Interviewer: The target is a DUF86 domain-containing protein from uncultured Selenomonas sp., with this sequence: MIISERDAHILQKMTQHCDEIYETLQYFGATKEEFLGNSICHGAACMEFQLVGEGIKLLSRNILGNGPEVPWNRIQEMGDFIGTQYYNADFEKIWDRIHEDIPVLREYCANLLKENNYEIIRVSPIPRK

The starting binder is this nanobody: QVQLQESGGGLVQAGGSLRLSCAASGRTFSDYAMGWFRQAPGKEREFVATVLRNGSFTVYADFVKGRFTLSRDNAKNMVYLQMNSLKPEDTAVYYCGATDDYGIPTAAEEYDYWGQGTQVTVSS

Modelled complex:
Amino acid sequence: MIISERDAHILQKMTQHCDEIYETLQYFGATKEEFLGNSICHGAACMEFQLVGEGIKLLSRNILGNGPEVPWNRIQEMGDFIGTQYYNADFEKIWDRIHEDIPVLREYCANLLKENNYEIIRVSPIPRK
Amino acid sequence: QVQLQESGGGLVQAGGSLRLSCAASGRTFSDYAMGWFRQAPGKEREFVATVLRNGSFTVYADFVKGRFTLSRDNAKNMVYLQMNSLKPEDTAVYYCGATDDYGIPTAAEEYDYWGQGTQVTVSS
Repeated sequence: MIISERDAHILQKMTQHCDEIYETLQYFGATKEEFLGNSICHGAACMEFQLVGEGIKLLSRNILGNGPEVPWNRIQEMGDFIGTQYYNADFEKIWDRIHEDIPVLREYCANLLKENNYEIIRVSPIPRK
Repeated sequence: QVQLQESGGGLVQAGGSLRLSCAASGRTFSDYAMGWFRQAPGKEREFVATVLRNGSFTVYADFVKGRFTLSRDNAKNMVYLQMNSLKPEDTAVYYCGATDDYGIPTAAEEYDYWGQGTQVTVSS
């Protein structure tokens, strides 16, 4: 499908935020147990997750409808929960959304950008000390 | 620089299995995400699976549906794609790719290095 420049920019930011979640996990070497117990790790990952969810709200409706395989509502609801009720966050559920749902959304966004000749913004590794 | 060599392709009956291998030459193999893509005649390269640099995450295309398993052996500089329950629509040239991008690289243009490909043909 053809997309507007505004939607393309939103999709670029969303893919970048998806990739920042995984860079955070790789930087900490996070297993599930590390993610659950390391507040710096899950805090950083959750911030990026919330920003993905904010992007969903900004996208034109037809982009969501064109990707029915993407769990849009589940990602957006988790992002909203992070933003409003973080003190009650269930990091096991957030880990499941990161592992199961974020890759599906990221693949859709990247493919749509490619179809419309937009670049995918690459994430560089965080330098280790 | 990384050089990649695929092997393990061939002809197999529908429902059968193949194991693809990707041998990497280079010192920093463990710094790369490794991916498999496939290309059927007249089509563009299609994402199959990627494994991140330490093996901690593996991402599969939706059409895989648990039929393929991707693994890496950083000590041997090898990546393996075990393909089970093969279908005629899996017929393609399979390419191994590498990138030092630390996101989840599911698009072919995100990969910097490629092998020459190995043919997989699934007969009905």

Designer: All structures and binding outcomes here are computed predictions, and none is measured.

Interviewer: Numbering sequentially along each chain, the first edit is R53N, in the binder's CDR2. What happens?

Designer: Computed binding goes down. R53 forms a salt bridge with target E23 and hydrogen-bonds to target Q26, although it lies near the like charge of target R128. The shorter, neutral asparagine cannot make that bridge, a plausible cost, but its placement is uncertain.

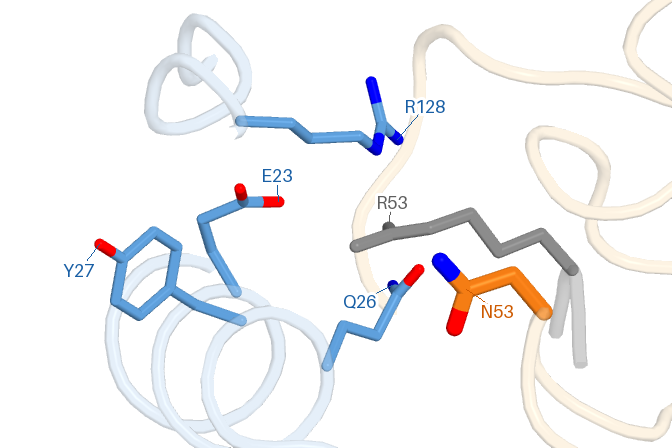
R53N, with the old side chain in gray, the new one in orange, and target E23, Q26, Y27 and R128 in blue. Each close-up shows one of several predicted models, with close polar atoms joined by dashes; the discussion ignores those that don't recur across predictions.

Interviewer: What about F57W, also in CDR2?

Designer: It scores about level with the parent sequence, so F57 stays. Phenylalanine rests against target Y22, L25 and W95. Tryptophan covers the same hydrophobic patch and also reaches target H99, with no evident benefit.

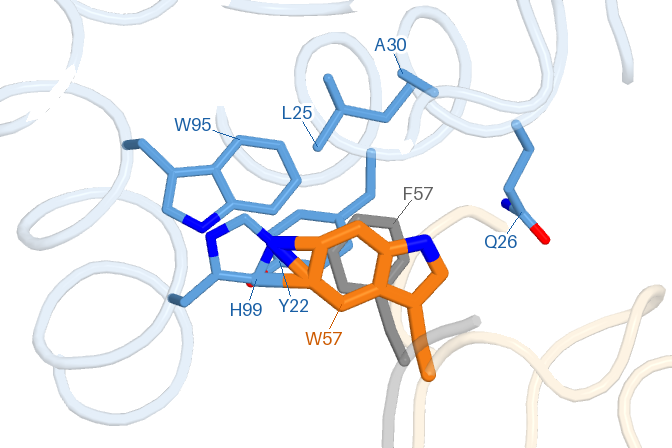
F57W beside target Y22, L25, W95 and H99.

Interviewer: And L52S, in the same loop?

Designer: The modelled interaction gets weaker. Leucine lies against target Y22 and Q26, while serine cannot be placed reliably. A small polar side chain probably covers less of this helix surface.

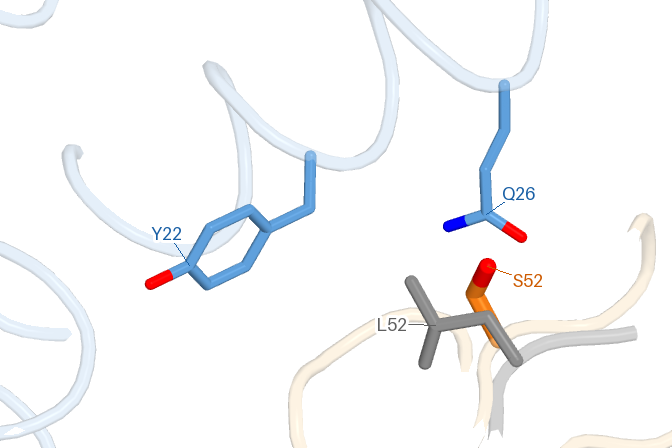
L52S with target Y22 and Q26.

Interviewer: How does A107L, in CDR3, fare?

Designer: Computed binding goes up sharply, and this candidate becomes the parent sequence. Alanine only grazes target R106 and I120, whereas leucine settles against target A110, N111 and K114. Elsewhere in the loop, binder Y102 gains contact with target I120, binder I104 with target C18, and the backbone of binder G103 hydrogen-bonds to target D19. Binder E110 also loses a close approach to that aspartate's like charge. The larger hydrophobic side chain seems to fill spare room and help seat the whole loop.

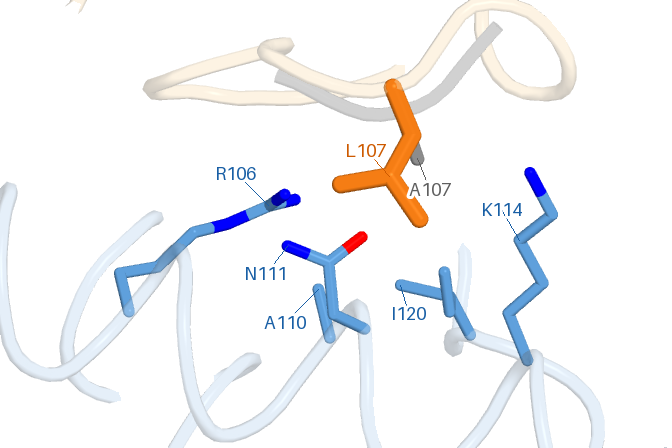
A107L among target R106, A110, N111, K114 and I120.

Interviewer: With L107 in place, what does Y102H do in CDR3?

Designer: It scores above the parent sequence and is carried forward with A107L. Either ring lies against target I120 and R122, so the local contacts do not explain the gain. Binder L107 now reaches target I120, which may reflect a closer fit of the loop.

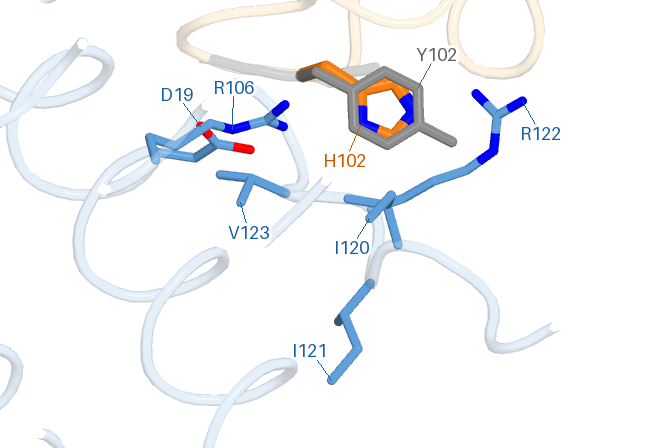
Y102H near target D19, I120, R122 and V123.

Interviewer: What comes of I104N, further along CDR3?

Designer: The modelled interaction gets much weaker. Isoleucine nestles among target C18, Y22 and R106, while its backbone hydrogen-bonds to target D19 and R106. Asparagine preserves the backbone bonds but packs only against Y22. That suggests the hydrophobic side chain matters in its own right.

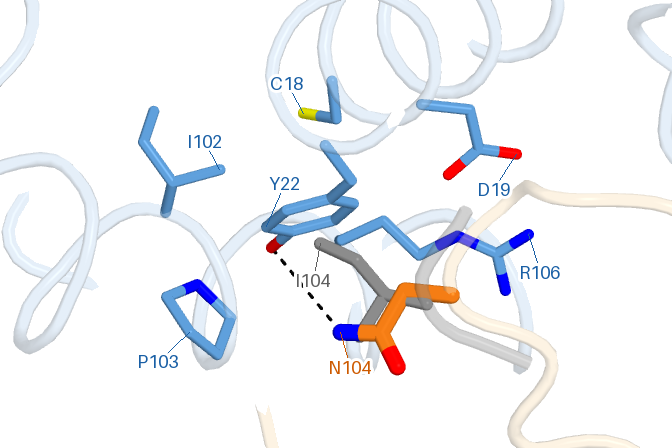
I104N surrounded by target C18, D19, Y22 and R106.

Interviewer: And D101L, in the same loop?

Designer: This candidate scores below the parent sequence. Aspartate makes a salt bridge with target R122 and a backbone-to-backbone hydrogen bond with target V123. Leucine still touches R122 but loses both bonds. Binder H102 and G103 gain hydrogen bonds to target E23, while binder L107 and E109 lose interactions with target K114, so the cost is hard to assign to one contact.

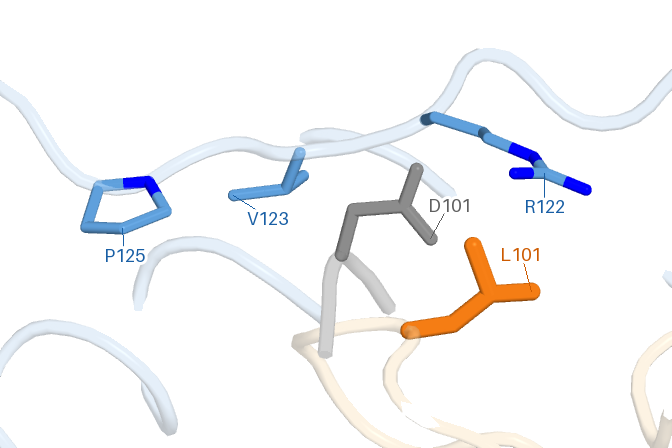
D101L alongside target R122, V123 and P125.

Interviewer: Back at binder position 104, how does I104Q do?

Designer: Computed binding goes down steeply. Glutamine retains the backbone bonds and lies against target Y22, P103 and R106, but no longer against C18. Both amides thus lose C18 and put a polar group where isoleucine offers hydrocarbon. Shielding that group from water is probably costly, even when it touches the target.

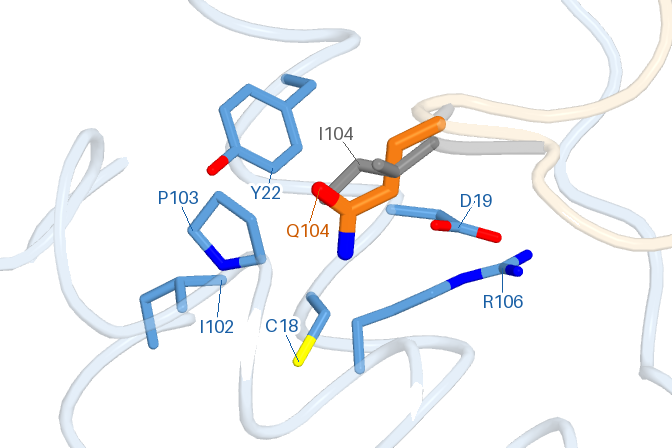
I104Q with target C18, Y22, P103 and R106.

Interviewer: What does D101S give?

Designer: Computed binding is essentially unchanged, and D101 stays. Serine has no lasting contact with the target, but binder H102 gains a hydrogen bond to target E23, and binder T106 to target R106. These may compensate, or the aspartate's salt bridge may be worth less than it looks.

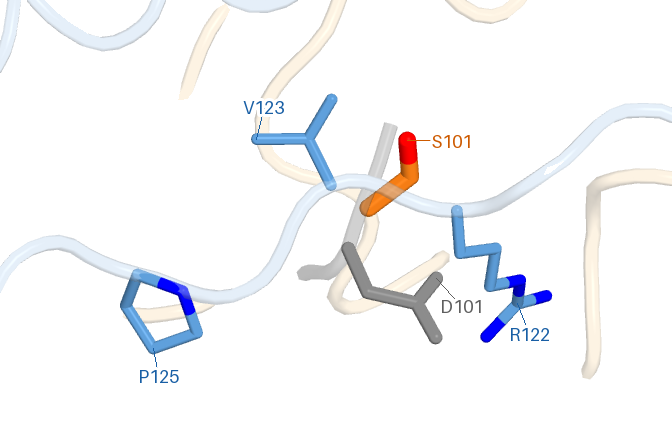
D101S next to target R122, V123 and P125.

Interviewer: How about G103A, also in CDR3?

Designer: It roughly ties with the parent sequence and is not kept. Glycine's backbone hydrogen bond to target D19 gives way to alanine packing against target D19 and Y22. Binder I104 also loses its bond to D19, while new contacts appear elsewhere, including binder R53 against target P125. Gains and losses may cancel.

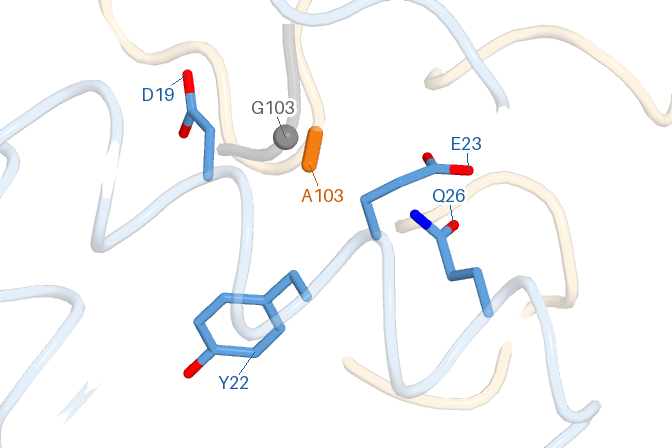
G103A facing target D19, Y22, E23 and Q26.

Interviewer: What happens with T106K, in that loop too?

Designer: It scores far below the parent sequence. Threonine only brushes target R106 and E107, and lysine has no reliably predicted position. A long, positive side chain could crowd the loop or be repelled by target R106, but the contacts cannot settle that.

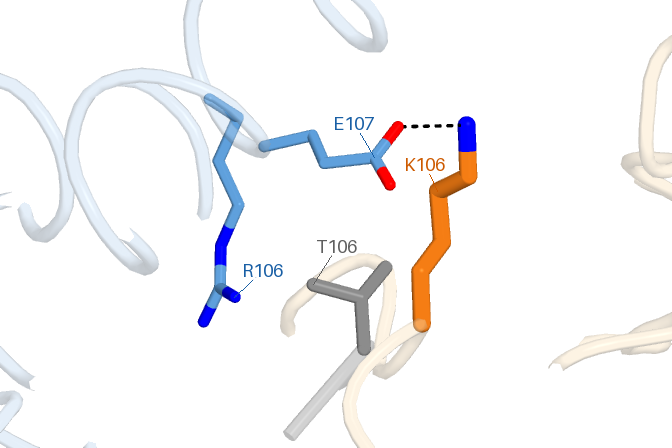
T106K near target R106 and E107.

Interviewer: And D101P?

Designer: The modelled interaction gets weaker. Proline gives up aspartate's bonds to target R122 and V123 and only skims target E23 and P125. Hydrogen bonds gained by binder G103 and T106 apparently do not make up the difference. Proline is nonpolar, like leucine, and may also restrict the loop's backbone.

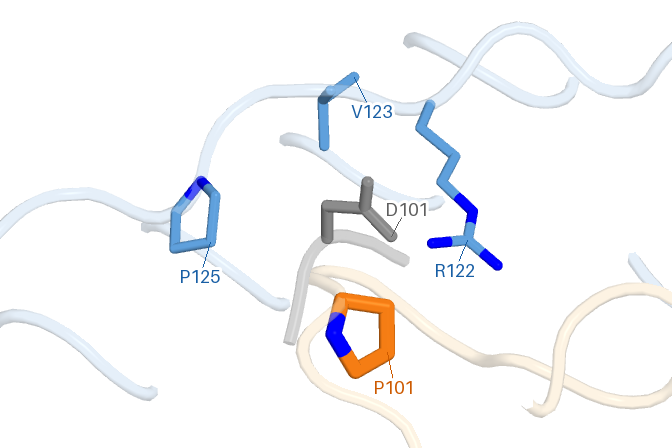
D101P with target R122, V123 and P125.

Interviewer: How does F57W fare in CDR2 now that the parent sequence carries H102 and L107?

Designer: Here computed binding goes down. Phenylalanine already reaches target H99 in this background, along with Y22, L25 and W95, and tryptophan touches the same residues. The contacts do not explain the drop, but the larger ring helps in neither background.

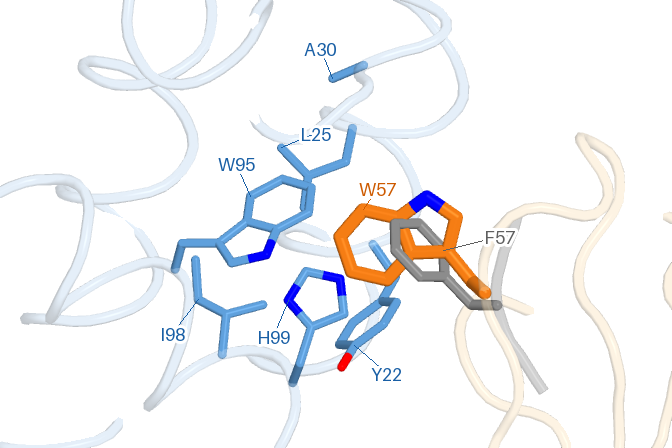
F57W among target Y22, L25, W95, I98 and H99.

Interviewer: What about D31E, in CDR1?

Designer: There is little change in the modelled interaction, so D31 remains. Aspartate forms a salt bridge with target R128, while the longer glutamate holds no consistent contact despite having the same charge. That bridge probably contributes little.

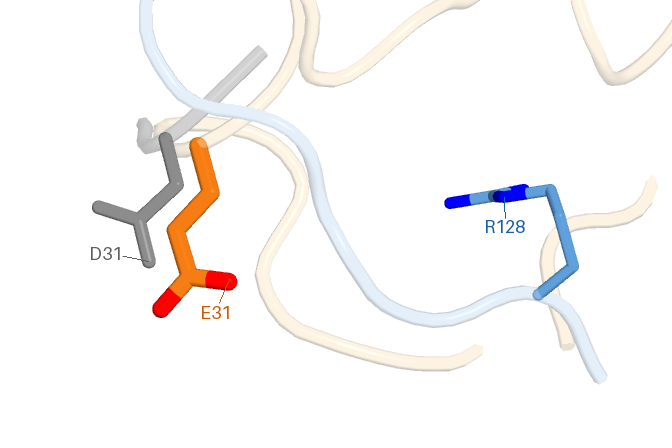
D31E and target R128.

Interviewer: Returning to CDR3, what does D101K do?

Designer: It scores about the same as the parent sequence and is not adopted. Lysine still lies against target R122, although the salt bridges to it from binder positions 101 and 112 disappear. As with serine, binder H102 and T106 gain hydrogen bonds. Since serine and lysine are tolerated while leucine and proline fare worse, polarity may matter more here than negative charge.

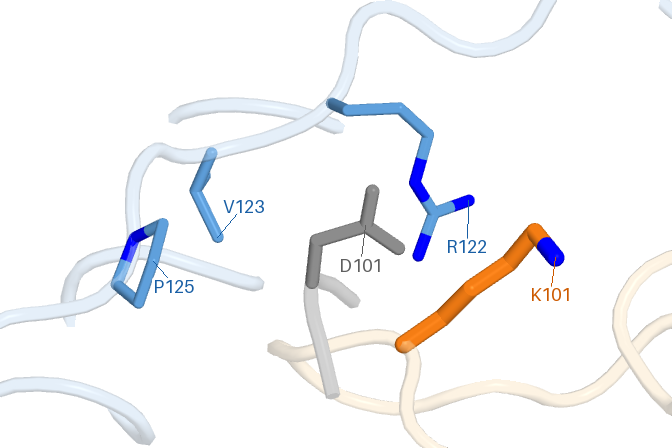
D101K beside target R122, V123 and P125.

Interviewer: And P105D, in the same loop?

Designer: Computed binding goes down a long way. Proline has only a glancing contact with target R106. Aspartate forms a salt bridge with it, but also comes close to the negative charge of target D19. That repulsion, or the loss of proline's hold on the loop's shape, may outweigh the new bridge.

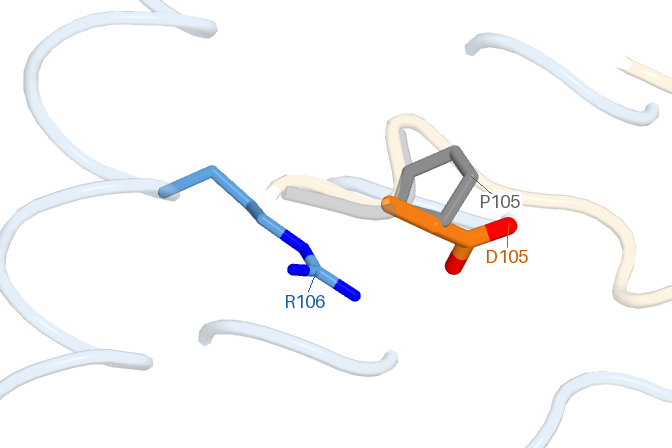
P105D next to target R106.

Interviewer: Which candidate comes out best overall?

Designer: The one carrying A107L and Y102H. It scores far above the starting binder, and its interface is predicted with moderate confidence. Its sequence is: QVQLQESGGGLVQAGGSLRLSCAASGRTFSDYAMGWFRQAPGKEREFVATVLRNGSFTVYADFVKGRFTLSRDNAKNMVYLQMNSLKPEDTAVYYCGATDDHGIPTLAEEYDYWGQGTQVTVSS

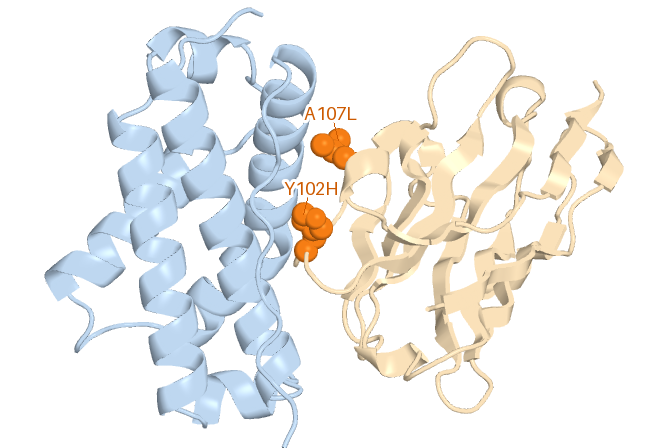
The whole final complex, with the target in pale blue, the binder in pale orange, and binder side chains H102 and L107 as orange spheres.

Interviewer: So what does this target want from a binder?

Designer: The predictions favor hydrophobic side chains fitted against its helices. In CDR3, that means binder I104 against target C18, Y22 and R106, and binder L107 against target A110, K114 and I120. Histidine is preferred to tyrosine at binder position 102. In CDR2, they favor L52 and F57 around target Y22, with the long, positive R53 reaching target E23.

Binder E109 and E110 pair with target K114 and R106, respectively, though no edit tests them directly. The salt bridges of binder D31 and D101 look dispensable, and position 103 accepts alanine.

The predictions argue most strongly against polar amides at binder position 104, aspartate at 105 and lysine at 106, even though P105 and T106 themselves hardly touch the target. They also disfavor serine at 52, asparagine at 53, and leucine or proline at 101, and they give no reason to enlarge F57.